# Mutating a minibinder against an E. coli 3'-5' exonuclease

The target was a 3'-5' exonuclease from Escherichia coli, or possibly one domain of it: MNHLMIDTETLGTGPDAAIFAIGAVFFDPFTGKLGKQFEKLIDPEDSERNGGTVNAATAIWWAGQSVEARACLRNAEGTELAAVTEFLAFISRNMHDESPGKALTVWCKGASFDFPILKSAITRTVGEKSIPWCYWDERCARPLIDMA

The starting design was an 82-residue minibinder: MSEKEQAVENLKEIVELLKESKADGFADKDQFRLLLMVALKIVAENPEASGYLDEISDLLADSDDPEIKEGKRKVDEVIARR

This is the structural model for those sequences.
Amino acid sequence: MNHLMIDTETLGTGPDAAIFAIGAVFFDPFTGKLGKQFEKLIDPEDSERNGGTVNAATAIWWAGQSVEARACLRNAEGTELAAVTEFLAFISRNMHDESPGKALTVWCKGASFDFPILKSAITRTVGEKSIPWCYWDERCARPLIDMA
Amino acid sequence: MSEKEQAVENLKEIVELLKESKADGFADKDQFRLLLMVALKIVAENPEASGYLDEISDLLADSDDPEIKEGKRKVDEVIARR
């Protein structure tokens, strides 16, 4: 599988928002079959320390949610650098083993804000050159969801 | 609403959420850390609203939990610098 759905949890909607979770799953876009999964929680204070921005209203909204709705914040003690490093290793390992010689296609539900936020997190931790896809490999899942 | 008015409204909501959390000893530590982080950020950007930190400090005063005590220490440090 060479298609990866990515989701982030953030404390804002700006392009440099602080993040507190990265989730990803490989999938086949023709069959809908799911492949390897990744999830890593991030201490949002660490993300802010690295230059991620916190929107006060967004953070208060999260604080007002139920414990179940905030499950990804529970025990989110890891660093952004570690999470990004593990995420990139997850991509590299699975592309090498399962899709040799194929390009990676990445998907987000809100590509106009999810991709900038994720790329900002990669850039401020490990550097822009570590992003393993090009902008033309980016897909938005929202139009497909809305057509259903 | 102005940025200063929004800062006050946000601090009021943080205080209310902390009052609710105090009832079970701030058991939800992730909520506590988030609320405290945001309160300190708002006051840093709007020093005239720092009076809300006195109220937050009072809410944290009776806890024996090390994390809540550290949070109170951070708040009191900002209060002392006024």

The site was a largely helical, hydrophobic patch with charged edges. On the binder's second helix, L34 sat among target L11, A59, W62 and A63, while binder Q31 and L35 also met A63. Further along, binder M37, V38, K41 and I42 covered target E45, V54, A56 and I60. The binder's first helix leaned on target I60 and G64, and its loop residue D28 formed a salt bridge with target R70.

Every structure and effect described here comes from a computed prediction of the interface, with nothing measured. Each step made one mutation in the working design, meaning the best binder up to that point.

## Step 1: L34Y

Binder L34, nestled among target L11, A59, W62 and A63, was changed to tyrosine. The modelled interface deteriorated sharply, and leucine stayed. The variant could not be placed reliably on the target, leaving no contacts to interpret. A rigid ring with a polar tip was probably too much for this hydrophobic recess.

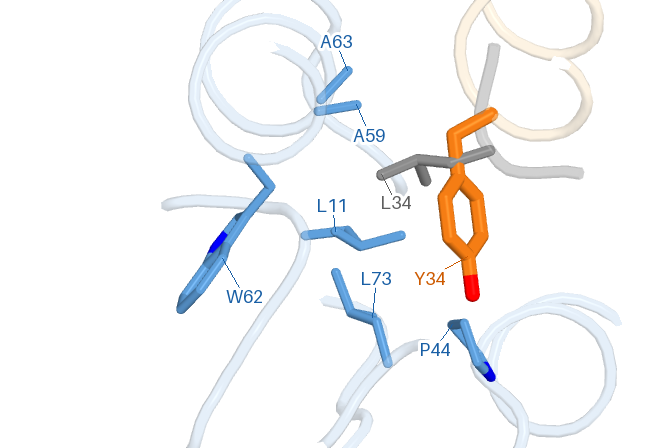
L34Y, with the old side chain in gray, the new one in orange, and target L11, P44, A59, W62, A63 and L73 in blue. Here and below, any dashes link polar atoms that lie close in one sampled model; the text goes by what most predictions agree on, which may be fewer bonds.

## Step 2: L35V

Next door, binder L35 rested on target A63 and was shortened to valine. Predicted binding was essentially unchanged, so the mutation was not kept. Valine only grazed A63, which suggests that a smaller hydrophobic residue was enough here.

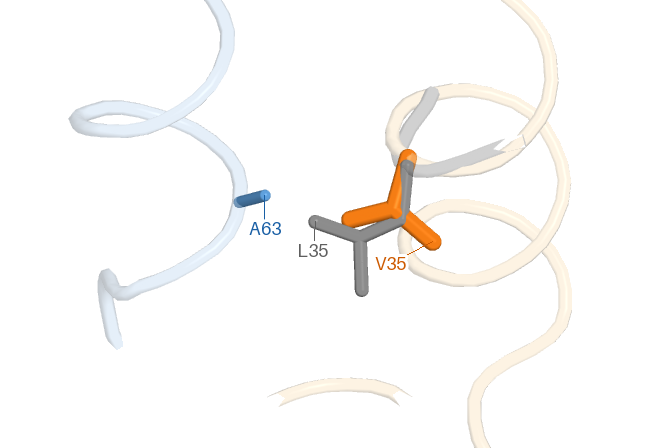
L35V beside target A63.

## Step 3: M37F

Phenylalanine replaced binder M37, which lay against target E45 and V54. This was predicted to strengthen binding, and M37F entered the working design. The ring kept both contacts and added target E48. Binder K41 also gained a salt bridge to E48, while binder L34 lost touch with target L11. A broad ring may cover the valine and the glutamates' carbon stems better than a thin, flexible methionine.

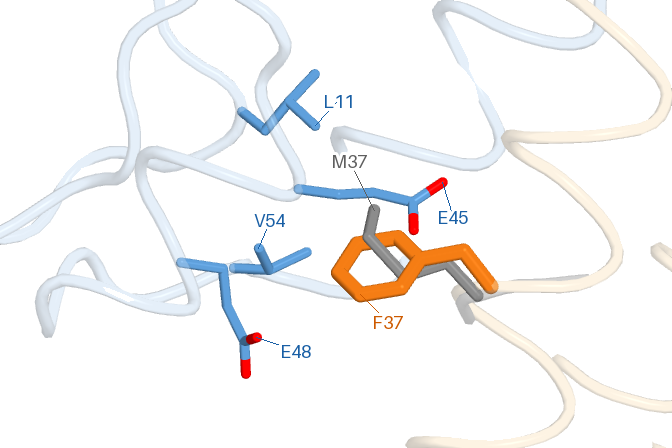
M37F with target L11, E45, E48 and V54.

## Step 4: K12R

Binder K12, on the first helix, had no lasting contact with the target and became arginine. The variant scored level with the working design and was set aside. Arginine found no partner either. Binder L17 came away from target G64, and binder V38 from target I60, apparently at little cost.

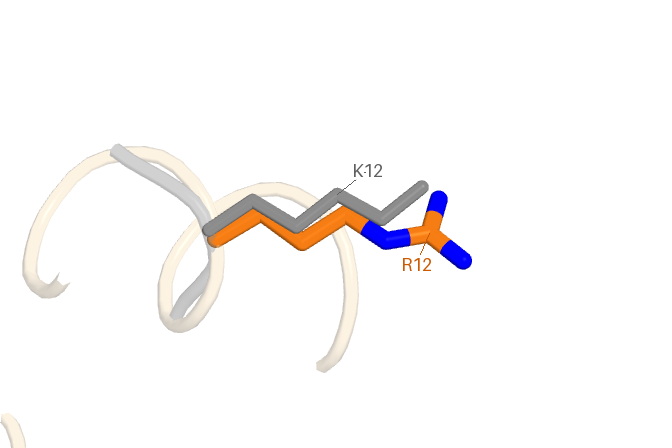
K12R, with no target residue near enough to draw.

## Step 5: N10H

Histidine was tried in place of binder N10, a first-helix residue touching target I60. The modelled interface neither improved nor deteriorated appreciably, and asparagine remained. The ring reached target A56 and A57 as well as I60, while the same two contacts as in step 4 disappeared. Touching more of this surface did not translate into an advantage.

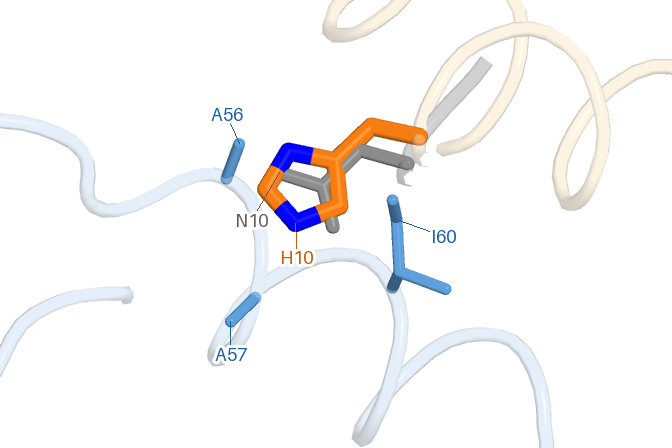
N10H against target A56, A57 and I60.

## Step 6: K41E

Binder K41, which paired with target E48 and leaned on target V54, had its charge reversed. The mutation was predicted to weaken binding and was dropped. Glutamate kept neither interaction and put a negative charge near E48, so repulsion probably compounded the loss. Binder L17 also left target G64.

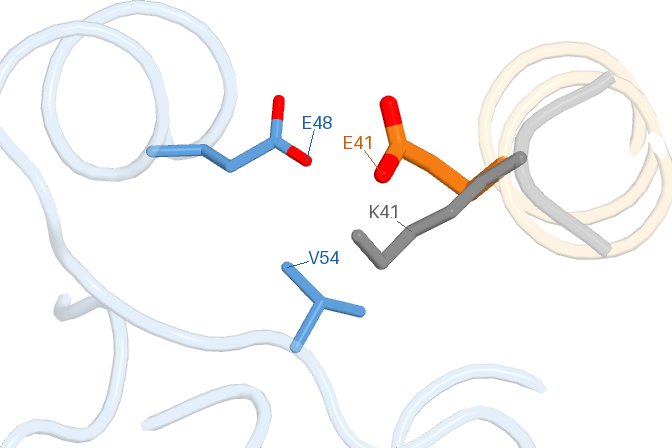
K41E near target E48 and V54.

## Step 7: F37Y

This step added a hydroxyl to binder F37, the ring covering target E45, E48 and V54. Predicted binding hardly moved, and phenylalanine was retained. Tyrosine still lay on E45 and V54 and now hydrogen-bonded to E48. Such a bond competes with water, which may be why it brought no net gain.

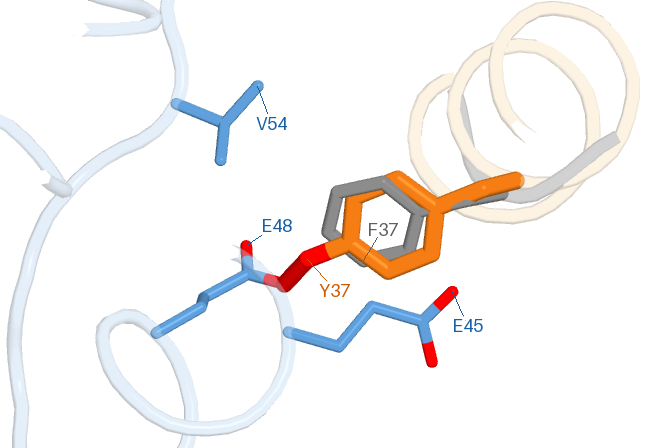
F37Y alongside target E45, E48 and V54.

## Step 8: R33E

Binder R33, on the second helix, only brushed target E45 before being changed to glutamate. The variant scored below the working design and was discarded. The new side chain had no persistent contact, and binder L17 lost target G64, as it had in neutral steps too. Direct contacts explain little here, but longer-range repulsion from the target's acidic E45 and E48 is plausible.

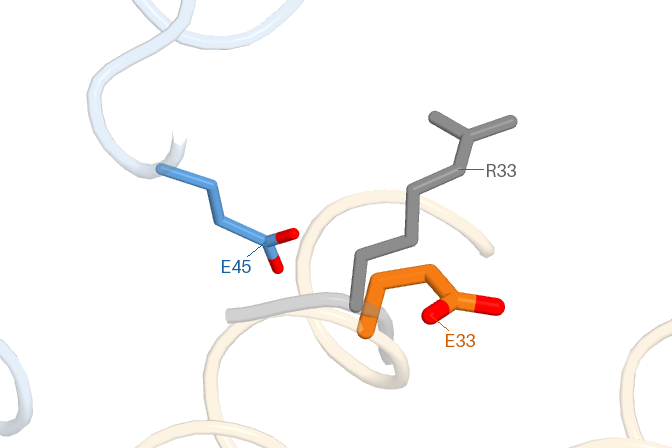
R33E and target E45.

## Step 9: K41M

Methionine replaced binder K41, the partner of target E48 and V54. The predicted effect on binding was negligible, so lysine stayed. Methionine gave up the salt bridge and lay against target V54 and A56, while binder L17 and V38 lost target G64 and I60, respectively. Hydrophobic contact may have roughly repaid the missing charge pair.

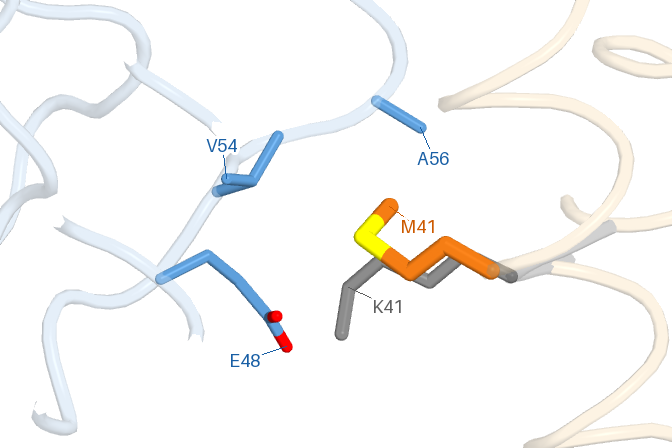
K41M with target E48, V54 and A56.

## Step 10: I14L

Binder I14, which met target I60 from the first helix, was swapped for its isomer leucine. The two designs scored about alike, and isoleucine was kept. Leucine made the same contact, suggesting that the exact branching mattered little at this size.

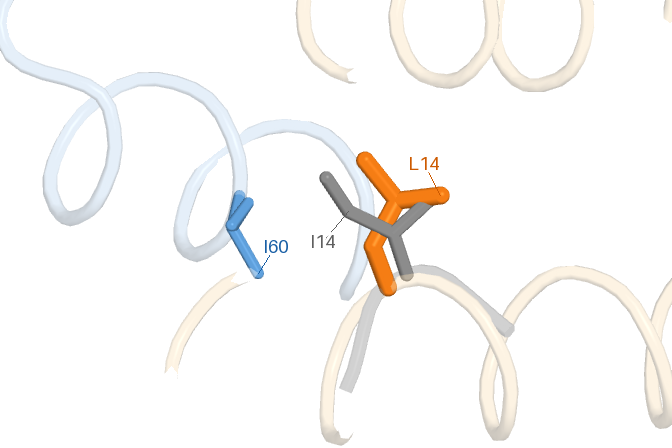
I14L next to target I60.

## Step 11: F37R

Arginine took the place of binder F37 over target E45, E48 and V54. The modelled interface held steady, and the working design did not change. Arginine lay along E45 and formed salt bridges with both glutamates, but neither it nor binder K41 now touched V54. Elsewhere, binder D28 reached target V67 and binder D30 paired with target R74. Charge pairing seems to have been an even trade for hydrophobic cover.

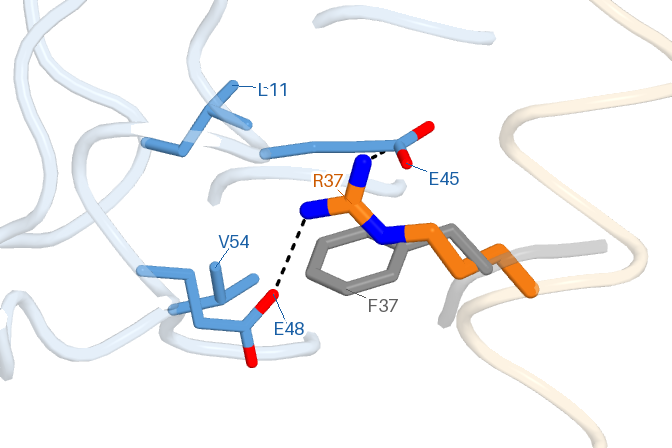
F37R among target L11, E45, E48 and V54.

## Step 12: L34M

Binder L34, now in contact with target A59, W62 and A63, became methionine. This was predicted to impair binding and was not adopted. Methionine kept A63 and extended to target L11 and L73, but let go of A59 and W62. Its unbranched chain probably filled the recess less snugly than leucine's forked end.

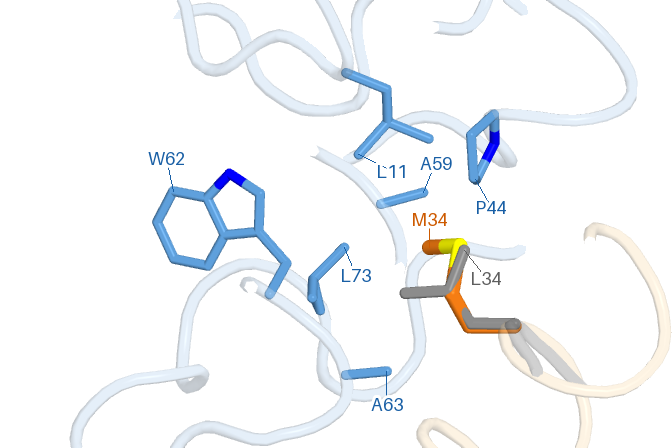
L34M surrounded by target L11, P44, A59, W62, A63 and L73.

## Step 13: N10Y

Binder N10, beside target I60, was enlarged to tyrosine. The variant scored on a par with the working design and was left behind. Like histidine, tyrosine spanned target A56, A57 and I60. Binder Q31 gained target R70 and binder L34 regained target L11, while binder L17 lost target G64. Position 10 appeared to accept rings without profiting from them.

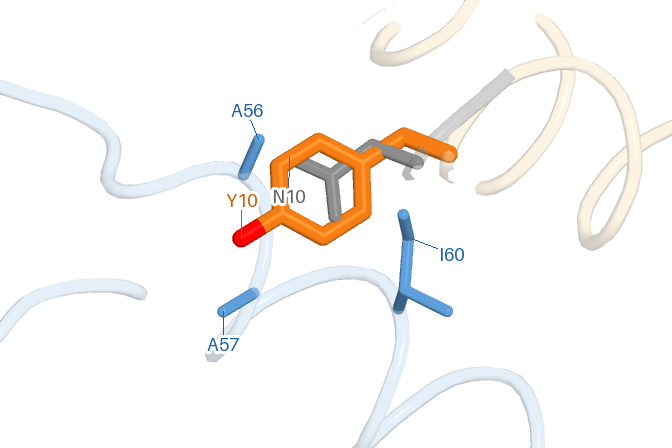
N10Y over target A56, A57 and I60.

## Step 14: L34F

Phenylalanine was substituted for binder L34, against target A59, W62 and A63. Binding was predicted to weaken greatly, so leucine remained. The ring touched target L11, P44, A59, A63 and L73, but not W62. Its neighbours shifted too, binder Q31 from target A63 to R70 and binder V38 from target I60 to A59. The ring probably pushed the helix out of its seat, which would make bulk, more than the hydroxyl, tyrosine's problem as well.

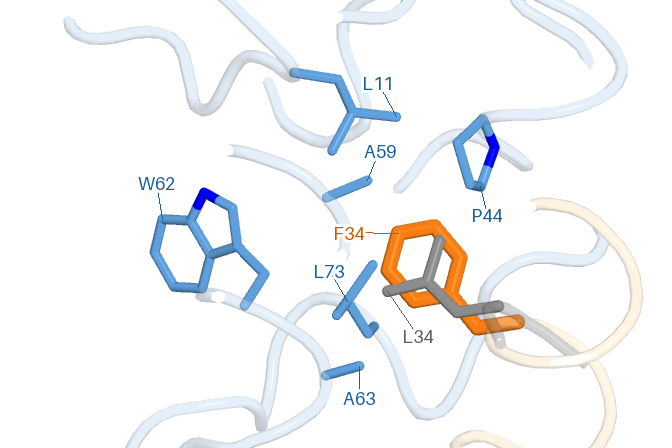
L34F with target L11, P44, A59, W62, A63 and L73.

## Step 15: L35K

Binder L35, resting on target A63, was changed to lysine. The modelled interface deteriorated severely, and the mutation was rejected. No dependable arrangement of the complex emerged. Since valine was tolerated, the likely trouble was a charge in a hydrophobic spot, either against the target or within the binder's own fold.

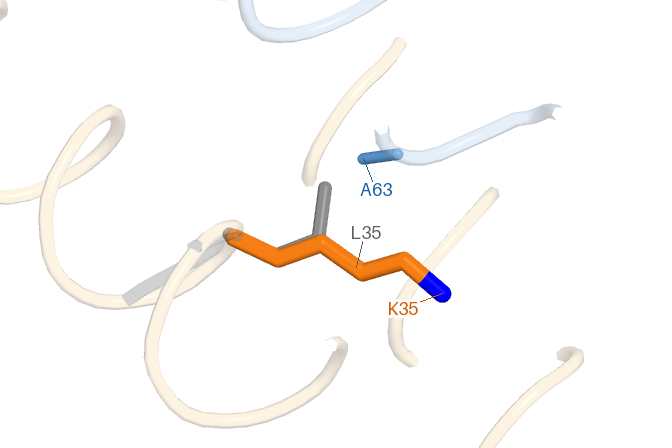
L35K near target A63, with the variant superimposed on the earlier design's pose.

## Step 16: K41L

Leucine replaced binder K41, which had a salt bridge to target E48 and contact with target V54. The modelled interface improved, and the working design became M37F/K41L. Leucine lay against both E48 and V54. Binder V38 moved from target I60 to A59, and binder L17 left target G64. Methionine had only matched lysine, so the gain probably came from leucine's compact, branched shape and not merely from removing the charge.

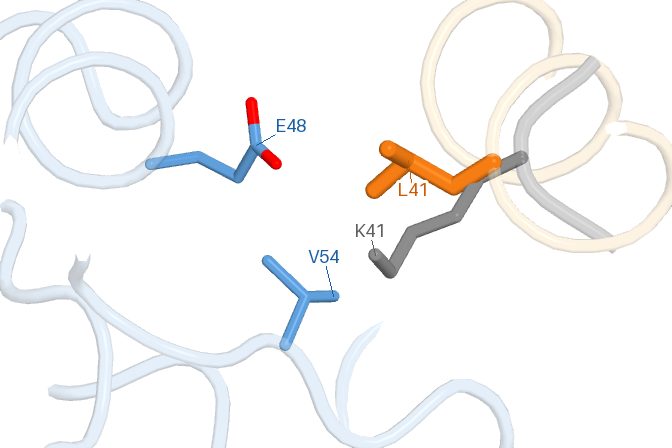
K41L against target E48 and V54.

## Step 17: F37K

With leucine now at position 41, binder F37 still covered target E45, E48 and V54, and was mutated to lysine. The variant scored below the working design, which kept its phenylalanine. Lysine paired with E48 but lost E45 and V54. Binder D30 formed a salt bridge with target R74, and binder V38 returned from target A59 to I60. Lysine may lack the breadth that let arginine stand in for a ring, although the two were tried with different neighbours at position 41.

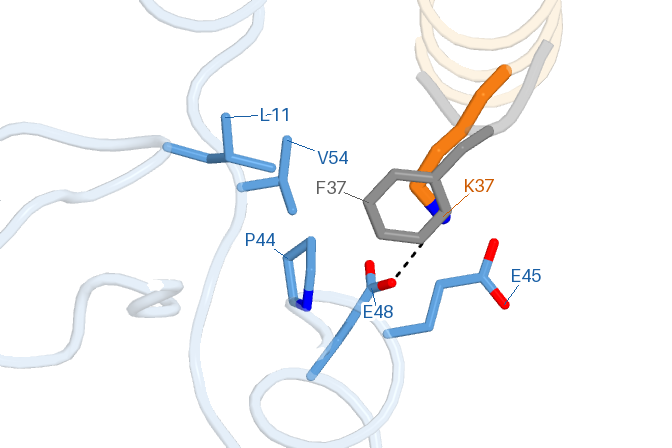
F37K near target L11, P44, E45, E48 and V54.

## Step 18: E13Q

Binder E13, lying against target I60 from the first helix, was neutralized to glutamine. Predicted binding stayed about the same, and glutamate was retained. Glutamine made only glancing contact with I60, so neither the charge nor close packing seemed important here.

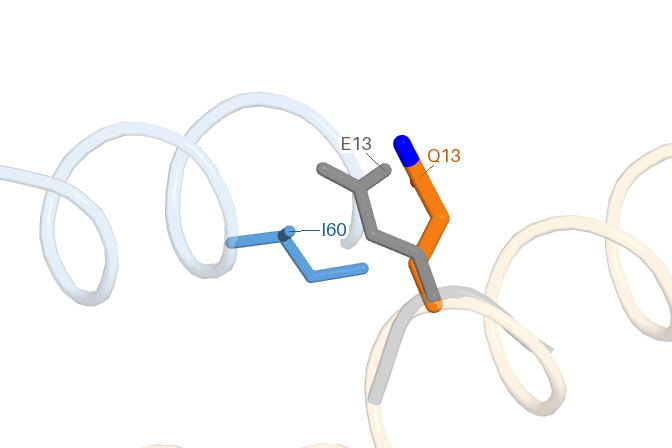
E13Q beside target I60.

## Step 19: I14Y

Tyrosine replaced binder I14, another neighbour of target I60. The mutation was predicted to impair binding drastically and was dropped. The binder's position on the target became uncertain. Given that leucine was accepted, the larger, more polar ring may have crowded the interface or disturbed the packing of the binder's helices.

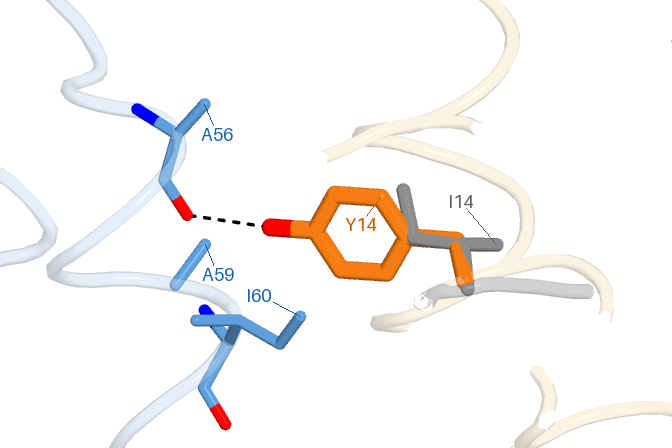
I14Y with target A56, A59 and I60.

## The final design: M37F/K41L

The best design overall carried M37F/K41L: MSEKEQAVENLKEIVELLKESKADGFADKDQFRLLLFVALLIVAENPEASGYLDEISDLLADSDDPEIKEGKRKVDEVIARR

It scored far above the starting design, and its interface was predicted with confidence. Binder F37 and L41, one helical turn apart, shared target E48 and V54, while binder L34 touched target L11, A59, W62 and A63. Binder D30 lay against target R74 and hydrogen-bonded to the backbone of target N75.

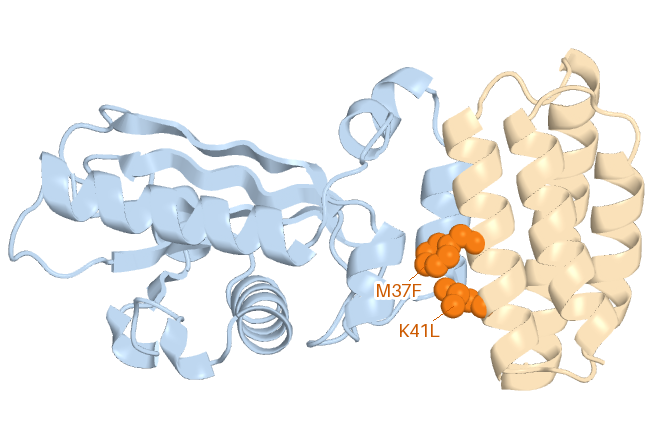
The whole final complex, with the target in pale blue, the binder in pale orange and the mutated side chains F37 and L41 as orange spheres.

## What this target wants from a binder

The predictions favored a well-fitted hydrophobic face on the binder's second helix. Position 34 was the most demanding, with leucine preferred over methionine and strongly over aromatic rings in the recess by target A59, W62 and A63. Binder position 37 did best with a broad side chain over target E45 and E48, whether phenylalanine, tyrosine or arginine. At binder position 41, leucine against target V54 was favored over lysine or methionine.

Binder positions 14 and 35 suited modest aliphatic residues: isoleucine or leucine at 14, and leucine or valine at 35. Binder positions 10, 12 and 13 were indifferent to the changes tried. The polar links from binder D28 to target R70 and from binder Q31 to the backbone of target A63 were present at both start and finish, as were the contacts of binder V38 and I42 with target A56, but their importance went untested.

The predictions argued against aromatic rings at binder position 34, tyrosine at 14, lysine at 35 or 37, and glutamate at 33 or 41, near the target's acidic edge. Overall, they favored side chains that fit the surface over ones that simply touched more of it.